Student: The target is an RNA 2',3'-cyclic phosphodiesterase from Alphaproteobacteria: MRLFAAIAPPDKLRDRLVALQAGLPSGRLTAWENLHLSLAFFGELDGARAEDLHAALGGVRAPEFDLTFDGVGAFGGARPRLLYAGVGASPALFHLHDRVAQAARDAGVAMPAERYAPHVTLKRLKPGEMPAGRVARWLAGGAGFFAGPVPVRDFRLYRSTLGRVAPVYDEVARYGLAAPAGRR

The starting minibinder is: MFDFIYNVELGGEEEFRESTRTLAEQFAARGKDVEEVLDFLTEGLNPRDPIVRRFRRLFRRYWREYLAR

In silico complex, binder last:
Amino acid sequence: MRLFAAIAPPDKLRDRLVALQAGLPSGRLTAWENLHLSLAFFGELDGARAEDLHAALGGVRAPEFDLTFDGVGAFGGARPRLLYAGVGASPALFHLHDRVAQAARDAGVAMPAERYAPHVTLKRLKPGEMPAGRVARWLAGGAGFFAGPVPVRDFRLYRSTLGRVAPVYDEVARYGLAAPAGRR
Amino acid sequence: MFDFIYNVELGGEEEFRESTRTLAEQFAARGKDVEEVLDFLTEGLNPRDPIVRRFRRLFRRYWREYLAR
Repeated sequence: MRLFAAIAPPDKLRDRLVALQAGLPSGRLTAWENLHLSLAFFGELDGARAEDLHAALGGVRAPEFDLTFDGVGAFGGARPRLLYAGVGASPALFHLHDRVAQAARDAGVAMPAERYAPHVTLKRLKPGEMPAGRVARWLAGGAGFFAGPVPVRDFRLYRSTLGRVAPVYDEVARYGLAAPAGRR
Repeated sequence: MFDFIYNVELGGEEEFRESTRTLAEQFAARGKDVEEVLDFLTEGLNPRDPIVRRFRRLFRRYWREYLAR
């Protein structure tokens, strides 16, 4: 099973993220229900490794925090392959990512030593699908996007499978974060 | 979100229609009310602007087409 950990956007944020898809070509757009902020990708795991991963993630301790979302961007340099909504600077988000990645390694999951780049994927691009001028206009139009504060109170484990039109993400577990002392 | 209608209009008629269809289909799949979504998407825009009127009309058409599938 293909597994990843993520933060689920609230419905109001999903609506705003969908609106950012204006100006993008149809095809390979992230569906409203599939929008997420990834924490870690675990890849293909068998049932025994997935159970070990679930147990290790249940041991993650990290505080609740707020996030902001800021602007838009593209990965792929001169040949953009992925268009996204940006995440405001968050030491707490990077801390949570580090805890999740370490828990996965402790469960025997191979975690590449790649730099974490927080983002919400809006669209994946086929080669040549979107001329550079159209990318530039979309980036300029989304540069002022801002949302938040958005409270983060848990993170989820998702299973990814192929659907007829888009991937299907099933939430298979949810892990609470530590509430502030004044908010029991 | 006021800027996107004018920004996609600069991309030409094909881009405008494609973007309008994309938004209509994404929101119609959610079972939302079409007029509430339109009010959200056009918040702060001049309702008498011909491009805003065209966007709203086209959006309603694509919304109905999606639900009829």

Where do they meet?

Tutor: Mostly along the binder's second helix, which lies against target V18, A19, A22 and the loop after them. Charged target residues flank this patch, with D15 on one side and R134 and R137 on the other. The structures and binding effects here, however believable, are all computed, not measured. Each design is compared with the best so far, the template.

Student: What does Q26→R + R48→N + R56→K do?

Tutor: Binder Q26 rests on target V18 and hydrogen-bonds to Q21 and the backbone of T30 and W32; the other two have no lasting contact. Predicted binding is weaker. The arginine reaches target L29 but drops the W32 bond, and binder V8 and E18 lose contacts. The three swaps share the blame.

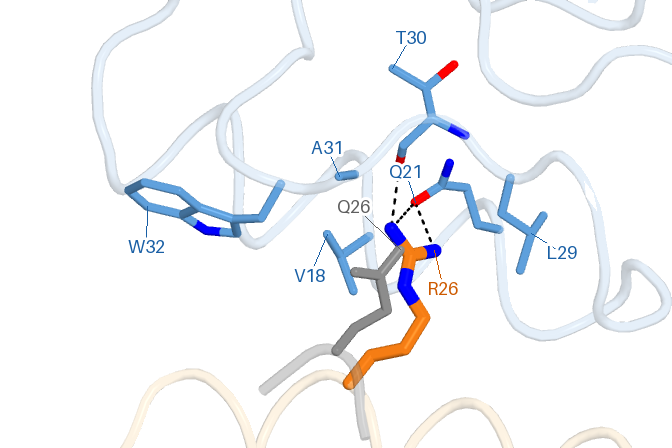
Q26→R near target V18, Q21 and L29 to W32, with the old side chain gray, the new one orange and the target blue. The close-ups each come from a single predicted structure, whose polar contacts are dashed; the discussion ignores those that don't recur across predictions.

Student: And Q26→R alone?

Tutor: This isolates the glutamine with its three hydrogen-bond partners. The modelled interface deteriorates. Arginine again gains target L29 and gives up W32, while binder T22 loses its own hold on L29. The longer side chain may crowd its neighbor.

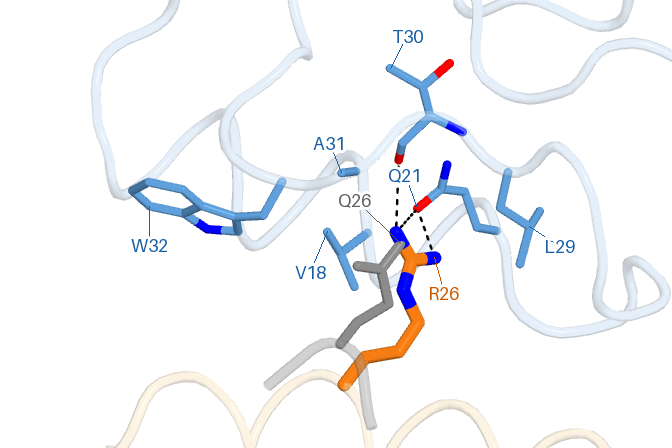
Q26→R beside target Q21, L29, T30 and W32.

Student: What about L23→M?

Tutor: Binder L23 nestles against target V18, A19 and A22. The swap is predicted to be damaging. Methionine keeps only A22, so branched leucine probably fits this nonpolar patch better than a slender, flexible chain.

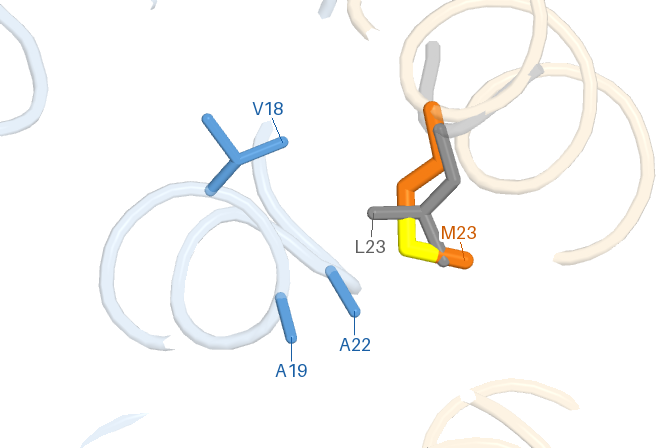
L23→M with target V18, A19 and A22.

Student: And K32→M?

Tutor: Binder K32, in a loop, forms a salt bridge with target D15. Predicted binding is much weaker, with no reliable placement of the binder. Methionine is similar in size but uncharged, which suggests the charge is what counts.

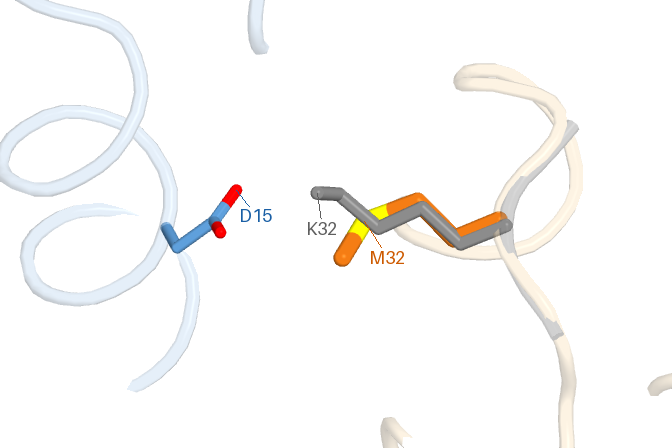
K32→M near target D15, overlaid on the template's pose.

Student: How does G11→T + E15→D + L41→E fare?

Tutor: Binder G11 grazes target R137, and binder L41 grazes target A19. Binder E15 lies against target G23 and pairs with R134 and R137. The modelled interface deteriorates sharply, leaving the binder's position uncertain. Aspartate may be too short for both arginines, though either other swap could be responsible.

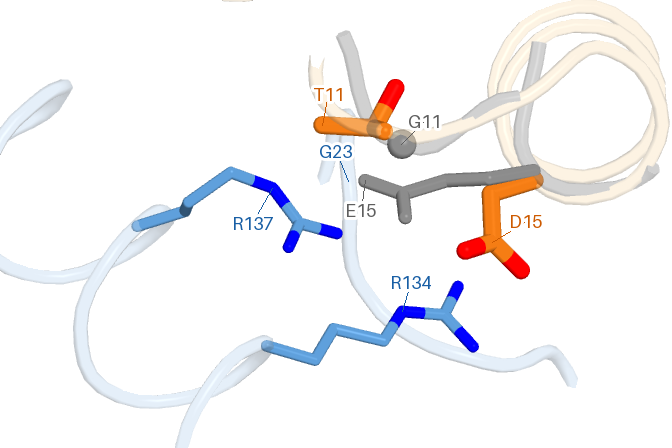
E15→D and G11→T near target G23, R134 and R137, overlaid on the template's pose.

Student: What about E15→D + E18→K + F27→Y?

Tutor: Like E15, binder E18 pairs with target R134; it also touches P25 and hydrogen-bonds to S26. Binder F27 sits on target D15 and V18. The combination is predicted to be very damaging, and no dependable pose emerges. Lysine could repel R134, but its effect isn't isolated.

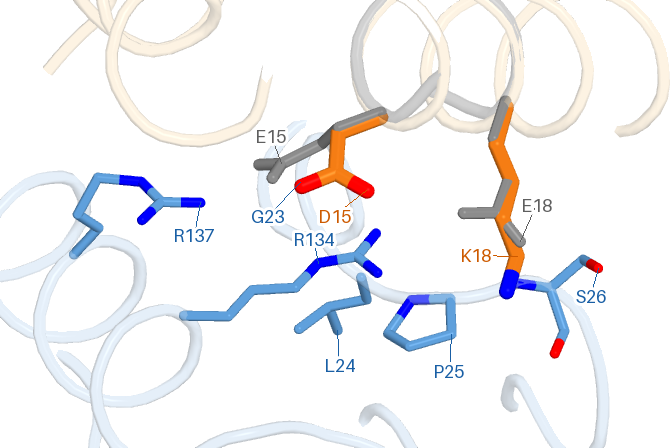
E18→K and E15→D near target S26, R134 and R137, overlaid on the template's pose.

Student: And V8→Y + E18→A + F27→Y?

Tutor: Binder V8 touches target A22, while E18 and F27 hold the contacts just described. Predicted binding is far weaker, without a trustworthy pose. Alanine cannot form a salt bridge, and the tyrosines add bulk; either might matter.

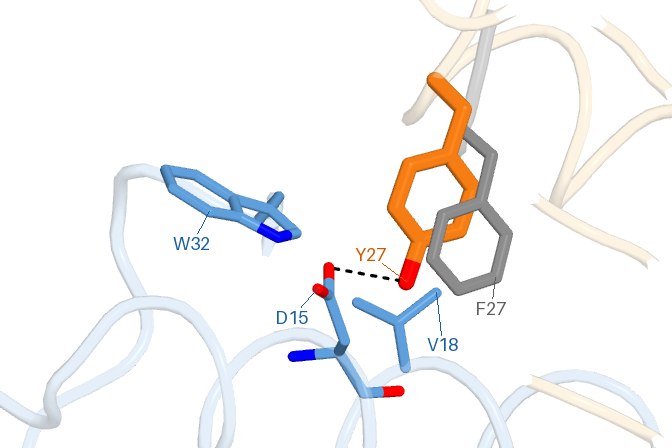
F27→Y with target D15, V18 and W32.

Student: What comes of N7→H + E18→D + S19→T?

Tutor: Binder N7 hydrogen-bonds to the backbone of target R137, and binder S19 to that of target G23 while touching A22. E18 grips target S26 and R134. The modelled interface deteriorates badly, with no clear docking position. Hydrogen bonds need precise reach, so even these modest changes may add up.

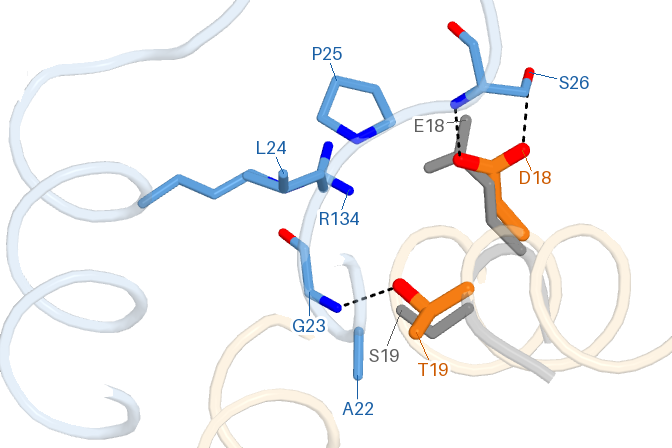
E18→D and S19→T beside target A22 to S26 and R134.

Student: And L10→E + Q26→R + W63→F?

Tutor: Binder L10 only brushes target R137, Q26 has its hydrogen bonds, and W63 makes no regular contact. This is predicted to be highly damaging, and the pose becomes unreliable. Q26→R already carries a cost here, but the other swaps' shares are unknown.

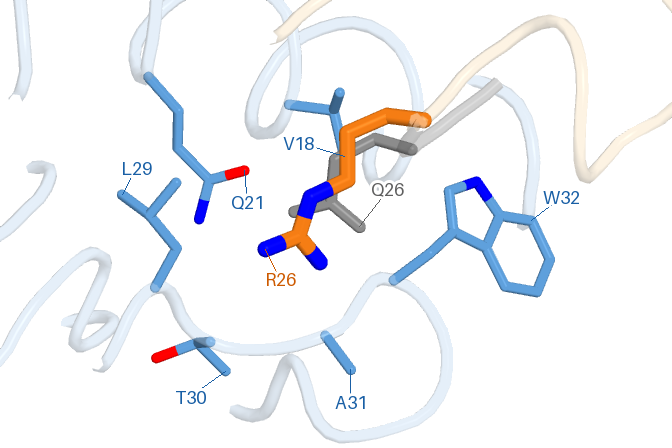
Q26→R near target V18, Q21 and T30.

Student: What does L10→R do?

Tutor: It replaces that same leucine at the fringe of target R137. Predicted binding is much stronger, and this design becomes the template. The arginine has no persistent target contact, so its contacts don't explain the gain. Perhaps a polar residue better suits this spot on the binder's first helix.

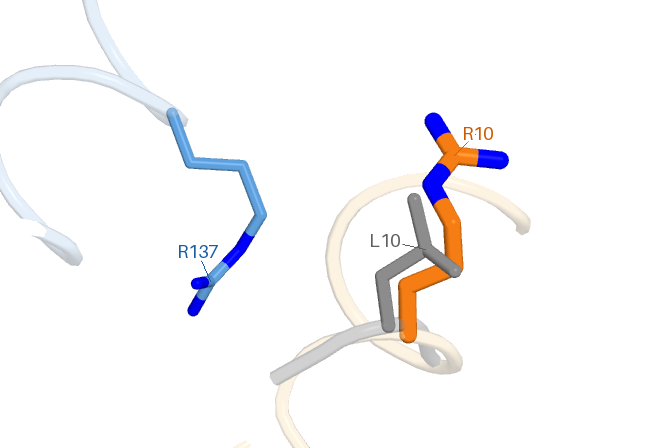
L10→R with target R137.

Student: With R10 in place, what about V8→L + S19→A + T22→S?

Tutor: Binder V8 and S19 touch target A22, S19 bonds to the G23 backbone, and binder T22 leans on target L29. The modelled interface deteriorates greatly. Leucine and alanine still touch A22, but the hydrogen bond is gone and serine hardly reaches L29. Binder E15 and E18 also lose contacts, suggesting a looser grip on the target's loop.

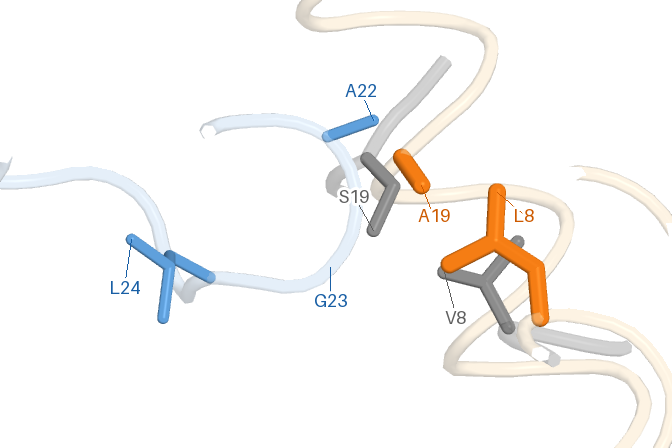
S19→A and V8→L beside target A22, G23 and L24.

Student: And T22→S + F40→L + I51→V?

Tutor: Besides T22 on target L29, binder F40 covers target D15 and R16; I51 has no stable contact. Predicted binding is far weaker. Serine loses L29, and leucine merely skims D15. The smaller side chains plausibly leave gaps, though no single swap can be blamed.

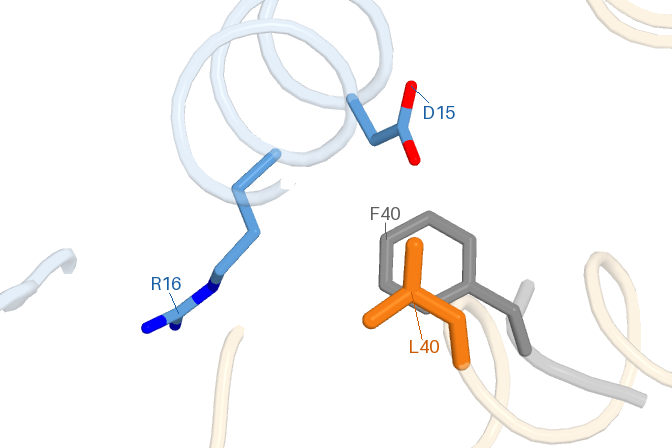
F40→L with target D15 and R16.

Student: How about R30→M?

Tutor: In this template, binder R30 lies on target W32 and forms a salt bridge with E33. The swap is predicted to be strongly damaging. Methionine keeps the W32 contact but cannot pair with E33, and binder E15 and E18 lose contacts too. Nonpolar packing alone seems insufficient here.

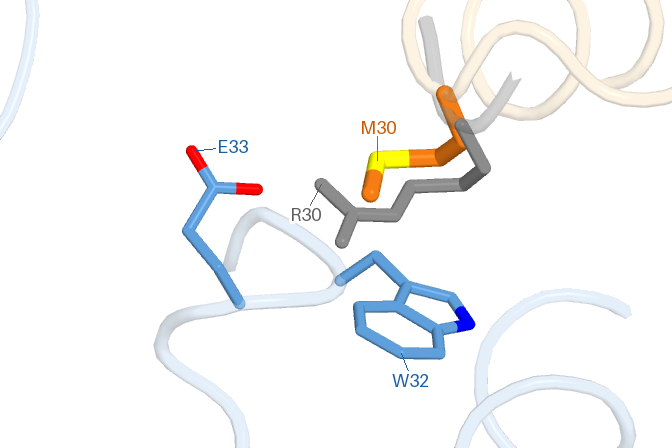
R30→M with target W32 and E33.

Student: What happens with T20→A + Q26→R + D39→E?

Tutor: Binder T20 and D39 have no consistent target contact, and Q26 bonds to target Q21, T30 and W32. The modelled interface improves, making this the template. R26 keeps V18, Q21 and T30, gives up W32, and both touches target L29 and bonds to its backbone. That extra bond may help, as may the helix-friendly alanine and glutamate. Since Q26→R alone is unfavorable in the starting design, any benefit from it would depend on context.

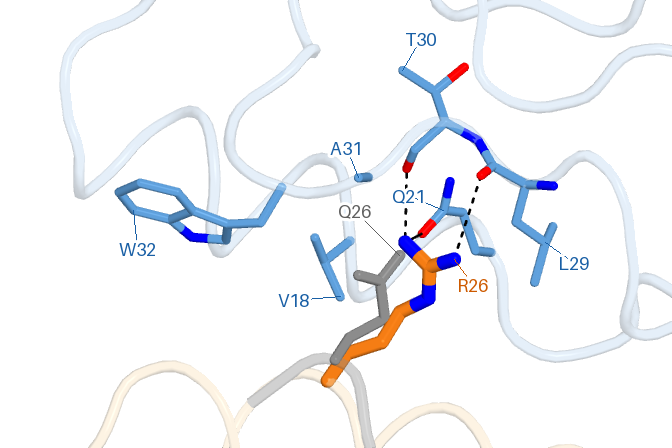
Q26→R beside target V18, Q21, L29 and T30.

Student: And G11→A on that template?

Tutor: Binder G11 is just within reach of target R137. Predicted binding is much weaker. Alanine now presses on R137, but binder V8 loses target A22 and binder E15 stops packing against R134. Even a methyl group may wedge the surfaces apart.

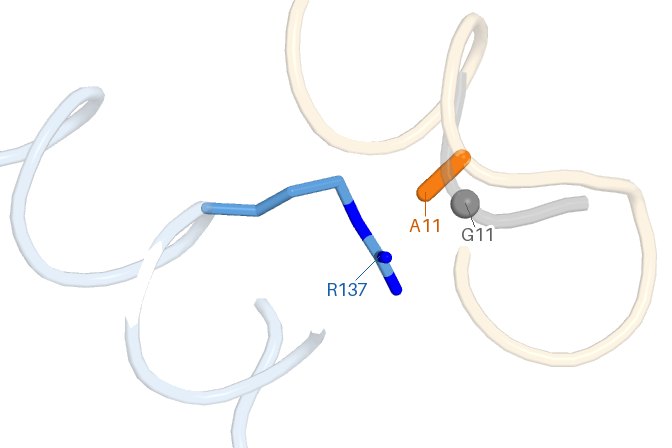
G11→A with target R137.

Student: What about E18→N?

Tutor: Binder E18 bonds to the backbone of target S26 and pairs with R134. The modelled interface deteriorates severely. Asparagine holds neither contact, probably because it is shorter and neutral, and the bridge from binder R30 to target E33 also disappears.

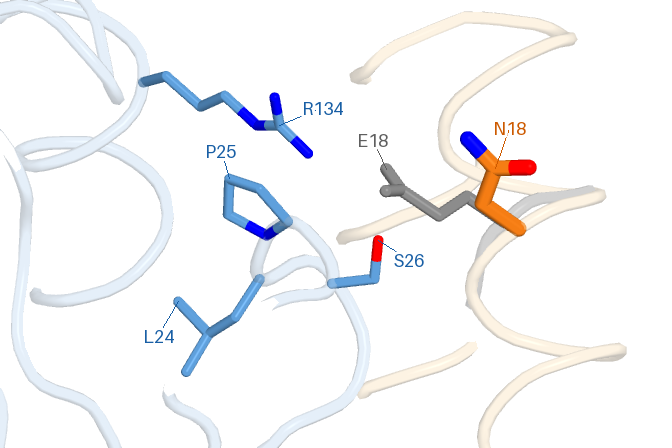
E18→N near target P25, S26 and R134.

Student: So which design is best overall?

Tutor: The one carrying L10→R + T20→A + Q26→R + D39→E, with predicted binding far stronger than at the start: MFDFIYNVERGGEEEFRESARTLAERFAARGKDVEEVLEFLTEGLNPRDPIVRRFRRLFRRYWREYLAR

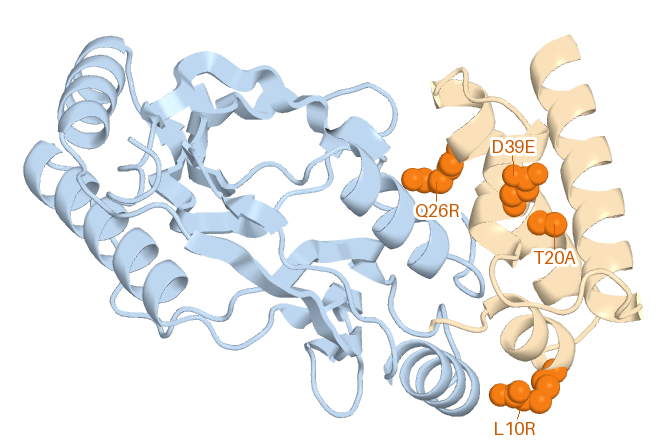
The final complex, with the target pale blue, the binder pale orange and side chains changed from the start as orange spheres.

Student: What does this target want from a binder?

Tutor: The predictions favor a snug nonpolar center flanked by matched charges. Binder L23 suits target V18 and A22, with aromatic F27 and F40 nearby. Binder K32 and R30 supply positive charge for target D15 and E33, while glutamates at binder 15 and 18 reach target R134 and R137. Binder N7, S19 and R26 bond to the target's backbone. The evidence for N7, E15, S19, F27 and F40 comes only from contacts and combined swaps.

Arginine is favored at binder 10 despite lacking a steady contact, but at 26 only alongside other changes. The predictions argue against neutralizing the salt bridges, putting methionine at binder 23, or adding bulk at G11.